Client: The target is the ChrR Cupin-like domain protein from Burkholderiaceae.

Target sequence: MQKSSNRETRSHYAIRQEDWRPLRIGDSHIPGYFWIPLSDDEDGAWSSYWMKIEAGARGPVHRHGTTELLVVHEGVLSDSDGATFTAGDVLTYAAGSNHATSSDTGCVVLVVARTGSTLAD

Starting minibinder: RRPLEKLPPRAQRRVISQAKRIYMEDGSDAAVVAFAREFYREHGLAEDADEFARLFIANSDFFPV

A model of the two together, with the target as the first chain:
């Protein structure tokens, strides 16, 4: 099949309430975190998704294995160092960063993350 | 060689990214194993699938935000 128009080469996503999926990591449920998958690089170099953090939710402390770009779409995102971010703020977390996210009042964040090149040592 | 390193470089990134997405969507070790078996079989490396899945599960400590 040949692609000859923007309709055939464009992906479009809109936030719809029925599209939010509870976040799981393996067998673990992460209360108050929801996500919507967006585009992935066809060669696997990056992925993208919306993340919703409900009011009062807190995530685990974790290490970023790769660079992540976050854009706060709405609400207030809190970082474990006490910083807060609101709609329009853009964050870049370098590989090796260690933190936990939370939100007192809820937030929605766009995430674009690079894919790691190794599983383990 | 380790199972990941036997794949072409493009496929190495693809298998990791797809396994992560499956882990977030399905949330089970079994789903990652099933995916790995199909992915590696399609690359002629079916014998390496279970070791890849074992390593992914053992070393998957990521959190997406």
């Amino acid at each position: 099949m040949q692609k000859s128009s923007n309709r055939e080469t464009r992906s479009h996503y809109a936030i719809r309430q029925e599209d939010w999926r509870p976040l799981r990591i393996g067998d673990s449920h992460i209360p108050g975190y929801f996500w919507i998958p967006l585009s992935d690089d066809e060669d696997g170099a990056w992925s993208s998704y919306w993340m919703k953090i409900e009011a009062g939710a807190r995530g685990p402390v974790h290490r970023h294995g790769t660079t992540e770009l976050l854009v706060v779409h709405e609400g207030v995102l809190s970082d474990s160092d006490g910083a807060t971010f609101t709609a329009g703020d853009v964050l870049t977390y370098a590989a090796g960063s260690n933190h936990a996210t939370s939100s007192d009042t809820g937030c929605v964040v766009l995430v674009v993350a690079r894919t790691g090149s190794t599983l383990a040592d | 060689r380790r199972p990941l390193e036997k794949l072409p470089p493009r496929a190495q990134r693809r298998v990791i990214s797809q396994a992560k997405r499956i882990y977030m969507e399905d949330g089970s070790d079994a789903a990652v194993v099933a995916f790995a078996r199909e992915f590696y079989r399609e690359h002629g490396l079916a014998e390496d699938a279970d070791e890849f899945a074992r390593l992914f599960i053992a070393n998957s400590d990521f959190f997406p935000v």

Consultant: All structures and binding changes here are computed predictions, unconfirmed by measurement.

Client: What does G27Q/F52L do to the binder?

Consultant: It gives a predicted loss. Originally, G27 makes a backbone hydrogen bond with target D27, and F52 rests against target L119. The candidate has no reliably modelled pose, so the cause is uncertain.

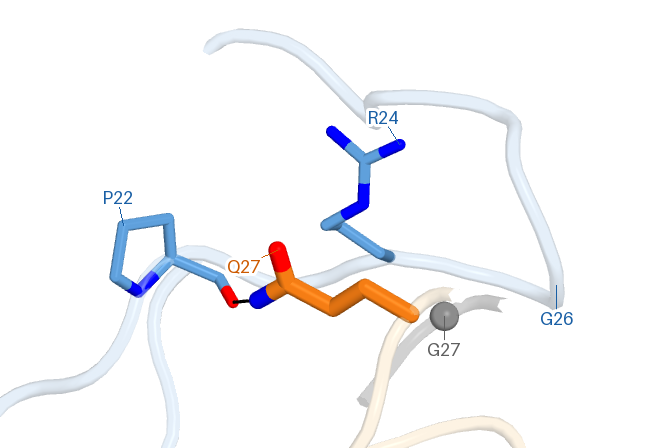
G27Q near target P22, R24 and G26, with the old side chain gray, the new one orange and target residues blue. Each close-up shows one of several predicted models, with close polar atoms joined by dashes; only those that persist from model to model count as bonds in the text.

Client: And Y23F/N59L?

Consultant: Predicted binding is about unchanged. F23 keeps the tyrosine's packing against target I25 and G26 and adds a backbone hydrogen bond to G26, so the hydroxyl seems dispensable. N59 only grazes target L119 and A120, and leucine finds no lasting contact.

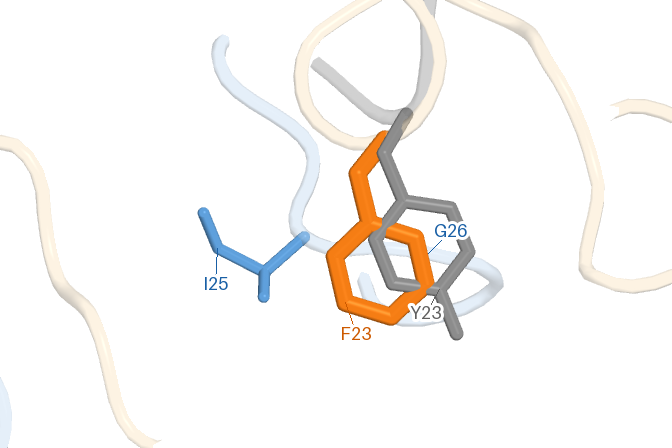
Y23F beside target I25 and G26.

Client: What about R2Y/N59V?

Consultant: No real change is predicted. Neither residue at binder position 2 engages the target steadily. V59 settles against target L119, to no apparent benefit.

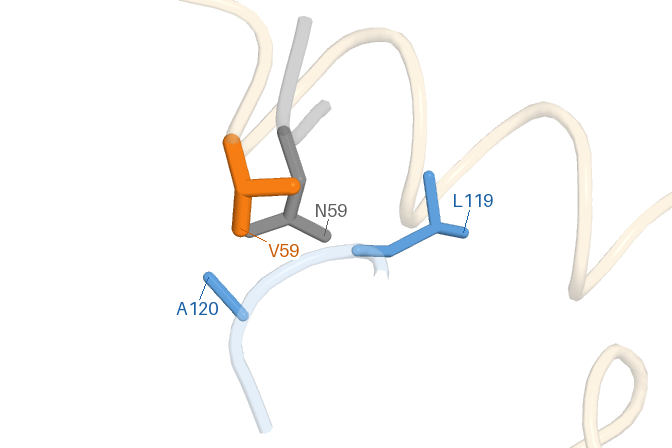
N59V beside target L119 and A120.

Client: How does S17L fare?

Consultant: It is predicted to bind more tightly and becomes the working design. Serine, on the binder's first helix, touches only target G44, while leucine also reaches D40 and S47. The larger nonpolar side chain probably fills space that serine leaves empty.

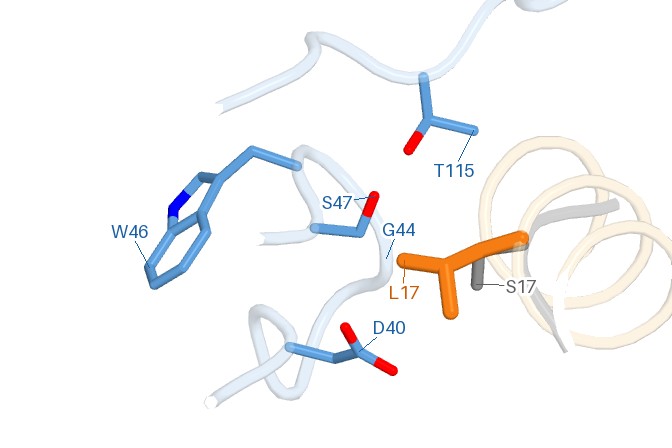
S17L among target D40, G44, W46, S47 and T115.

Client: What happens with Y23L/F63A?

Consultant: The candidate is predicted to bind more weakly. Leucine at 23 still meets target G26. But the F63 ring nestles among target L23, I25, I30, Y33, G59, P60 and H62, whereas alanine merely brushes I25 and E68. Emptying that largely nonpolar pocket is the likelier cause, though it is not isolated.

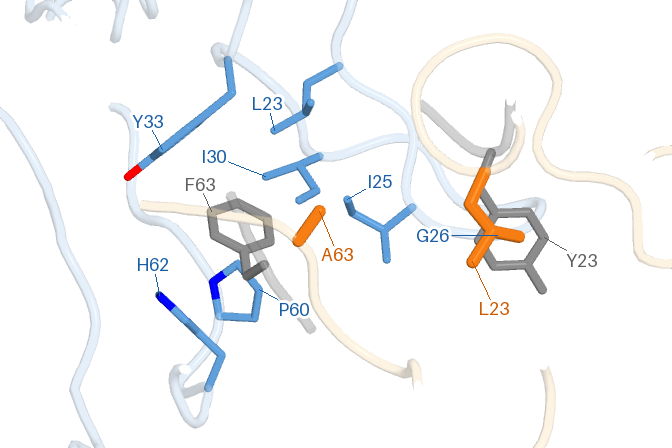
F63A and Y23L with target L23, I25, G26, I30, Y33, P60 and H62.

Client: And F56Y/V65I?

Consultant: Predicted binding stays roughly level, so neither is kept. Either ring at 56 lies against target L119. The binder's terminal V65 sits among target Y33, M51, L70 and V111; isoleucine adds V109, and its backbone hydrogen bond moves from T101 to H99.

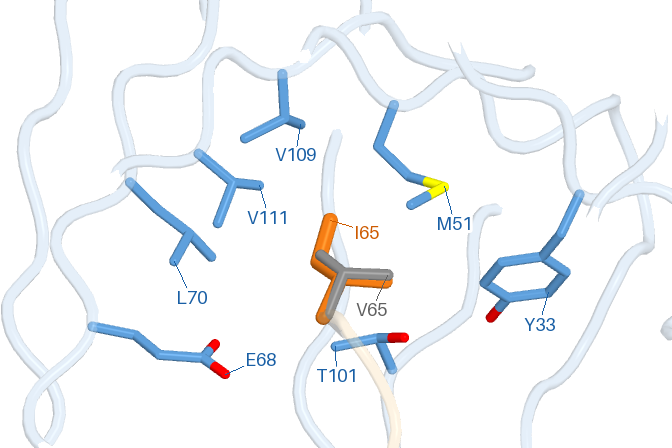
V65I among target Y33, M51, E68, L70, T101, V109 and V111.

Client: What comes of R14Y/V65T?

Consultant: A predicted loss. Y14 gives up the arginine's contact with target D43. T65 hydrogen-bonds with target H64, H99 and T101 but loses Y33, L70 and V111. Polar bonds may be a poor trade for nonpolar packing here, although either substitution could be responsible.

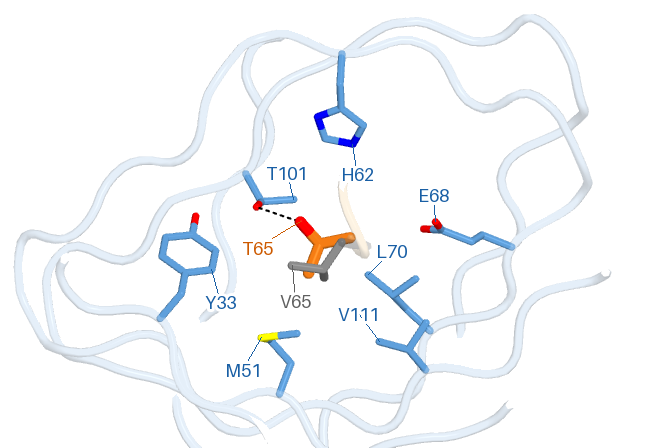
V65T among target Y33, M51, H62, E68, L70, T101 and V111.

Client: How about E25G/D29N?

Consultant: This pair brings a predicted gain and joins S17L in the working design. Glycine surrenders the glutamate's salt bridge with target R21 and most of its contact with W35. N29 removes a negative charge near target D27 and forms a backbone hydrogen bond to it, while binder G27 loses its own. Binder Y23 gains a backbone bond to target G26, and M24 to R24 and W35. Reduced repulsion and a better-seated backbone may both contribute.

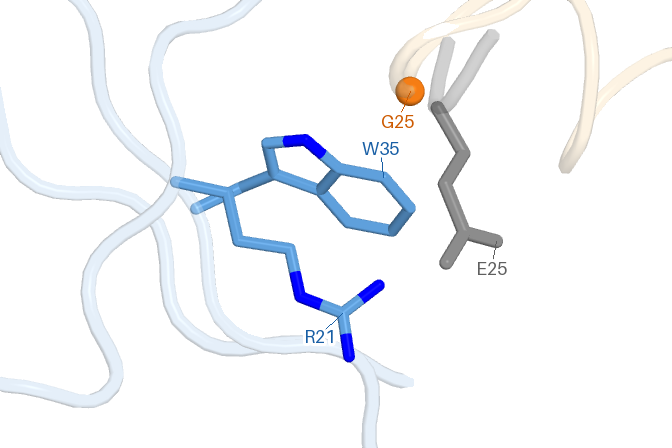
E25G beside target R21 and W35.

Client: What does L17Y/D26Q do?

Consultant: Weaker binding is predicted. Y17 keeps the leucine's neighbors and adds a hydrogen bond to target D40, while position 26 still just skims target R24. However, binder R21 loses its packing against target W35 and P37, and binder R13 its bond to D43's backbone. The ring may crowd the helix.

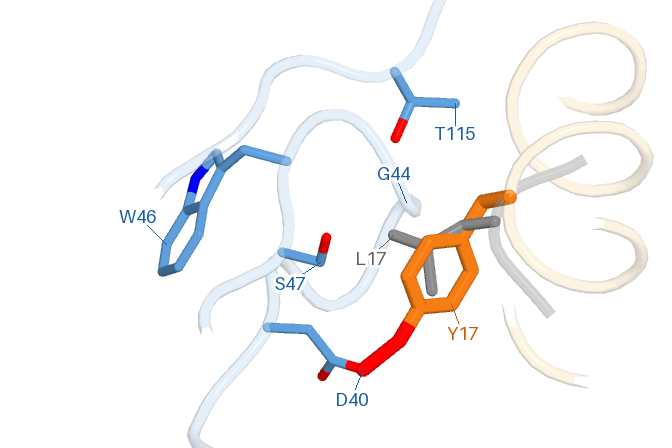
L17Y among target D40, G44, W46, S47 and T115.

Client: And L17F/L55V?

Consultant: That candidate is also predicted to bind more weakly. F17 keeps target D40, G44 and S47, and V55 keeps L119. Yet binder R13 and R21 lose hydrogen bonds to the backbone of target D43 and S48, respectively. Both rings at 17 coincide with disturbed arginines, suggesting excess bulk, though neither appears alone.

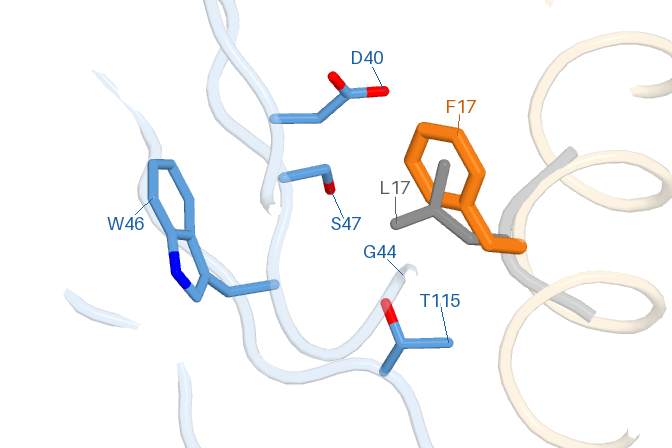
L17F among target D40, G44, W46, S47 and T115.

Client: What about L4R/N29R?

Consultant: The result is a predicted loss. R4 turns light contact with target S117 through L119 into packing and a hydrogen bond at S117. R29 swaps the backbone bond to target D27 for a salt bridge. Meanwhile, binder L55 and N59 leave target L119. Exposed polar pairs compete with water and may not repay that lost packing.

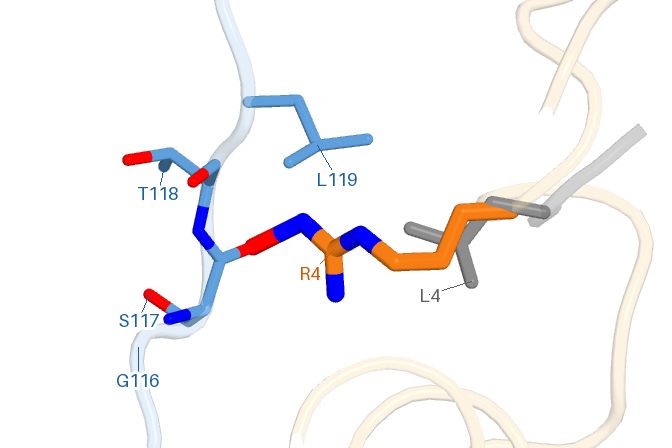
L4R near target G116, S117, T118 and L119.

Client: How does L17A/G25E turn out?

Consultant: It gives a large predicted loss. A17 retains only target G44. E25 restores the salt bridge with target R21, but the binder's own R21 loses its bonds to the backbone of target L38 and S48, and M24 its bond to R24. The candidate undoes parts of both earlier gains, and each reversal may cost something.

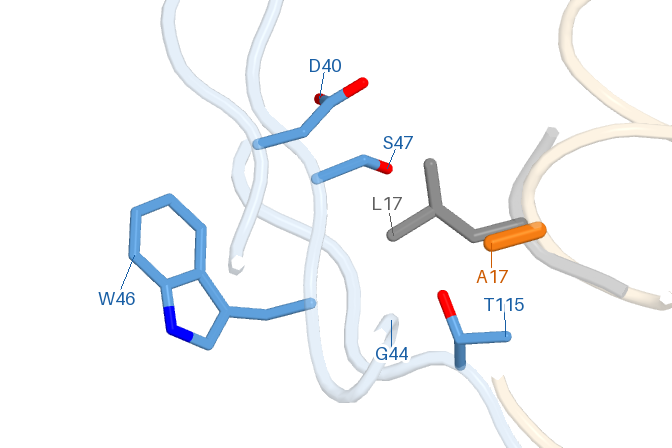
L17A among target D40, G44, W46, S47 and T115.

Client: And L17A/P64H?

Consultant: Binding is predicted to be far weaker. A17 hardly reaches target G44 and T115. P64 fits against target L23, I25, Y49 and M51; histidine keeps only Y49, and its backbone bond shifts from Y49 to E68. Compact, rigid proline probably suits this nonpolar spot better, but the alanine clouds its share of the loss.

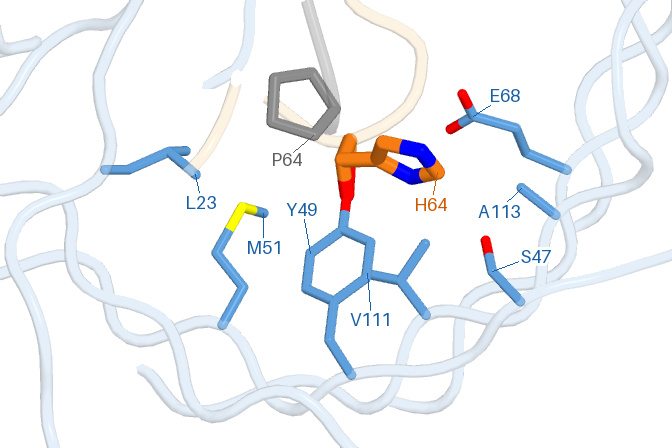
P64H among target L23, S47, Y49, M51, E68, V111 and A113.

Client: What happens with S28G/V65I?

Consultant: A large predicted gain, and both enter the working design. Position 28 touches target G26 and D27 only lightly either way, but neighboring binder N29 now packs against D27, perhaps because glycine frees the loop. I65 keeps target Y33, M51, V111 and the backbone bond to T101, and adds L70 and V109. Fuller packing plausibly helps, yet V65I brings no predicted gain alongside F56Y earlier, so it cannot take sole credit.

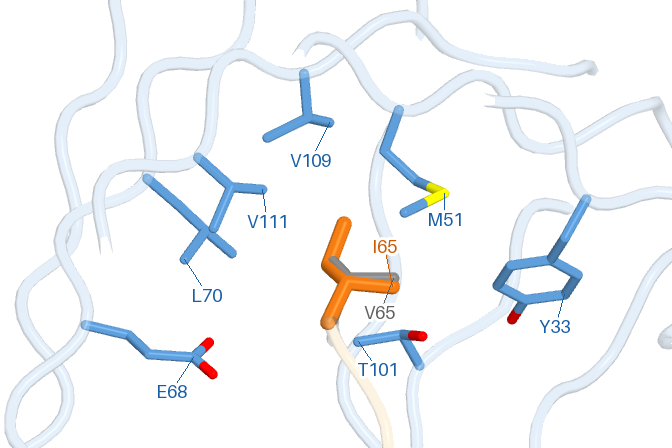
V65I among target Y33, M51, E68, L70, T101, V109 and V111.

Client: What does F56Y do alone?

Consultant: Predicted binding barely moves, and phenylalanine stays. Both rings rest on target L119, and the hydroxyl finds no evident partner there.

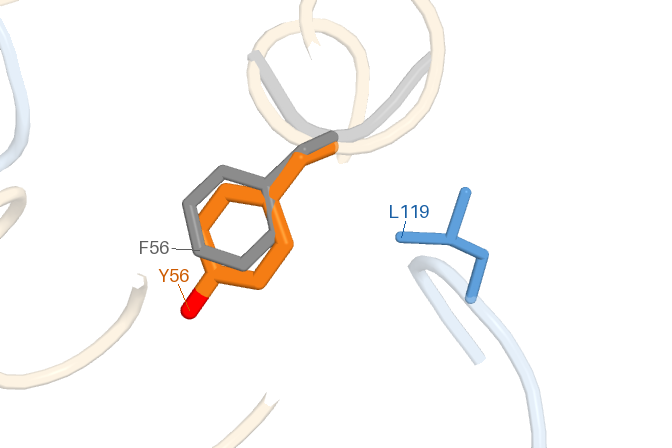
F56Y beside target L119.

Client: And M24S?

Consultant: It is predicted to bind more weakly. Methionine spans target L23, W35 and Y49. Serine keeps the backbone bond to target R24 and some W35 contact, but loses L23, Y49 and the hydrogen bond to W35. This single substitution suggests the patch needs a long nonpolar side chain.

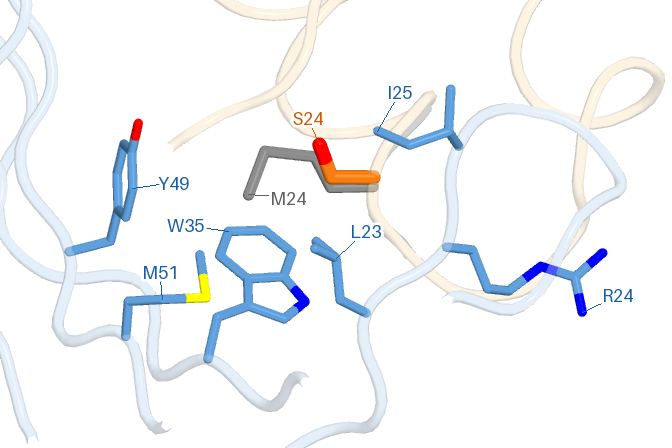
M24S among target L23, R24, I25, W35, Y49 and M51.

Client: Which design is best overall?

Consultant: The one carrying S17L/E25G/S28G/D29N/V65I. It is predicted to bind far more tightly than the start, with a confidently modelled interface.

Final sequence: RRPLEKLPPRAQRRVILQAKRIYMGDGGNAAVVAFAREFYREHGLAEDADEFARLFIANSDFFPI

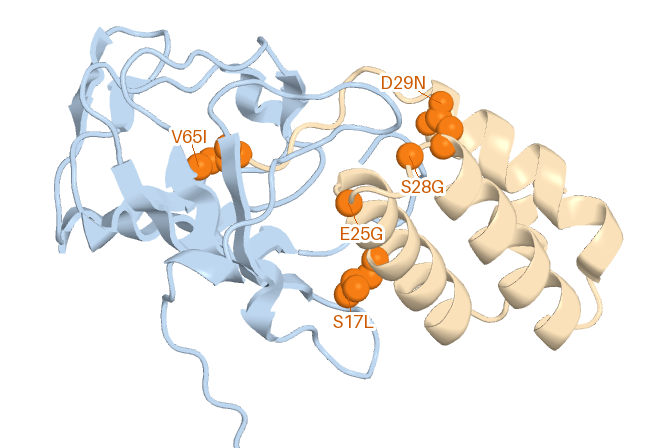
The final complex, with the target pale blue, the binder pale orange and side chains differing from the start as orange spheres.

Client: So what does this target want from a binder?

Consultant: The predictions favor a nonpolar tail in the target's pocket: an aromatic F63 against I30, Y33 and H62, a compact P64 against Y49 and M51, and a branched I65 reaching L70, V109 and V111. On the first helix, the clearest evidence supports leucine at 17, against target D40, G44 and S47, and methionine at 24, across L23, W35 and Y49.

Binder R10 and R21, never varied, form salt bridges with target D43 and D40, while F52, L55 and F56 cover target L119. Glycines at 25 and 28 and a neutral N29 near target D27 are favored, though only in combinations.

The predictions argue against shrinking 24 and, from paired substitutions, against alanine or rings at 17, alanine at 63, polar side chains at 64 and 65, and salt bridges gained at the expense of packing or backbone hydrogen bonds.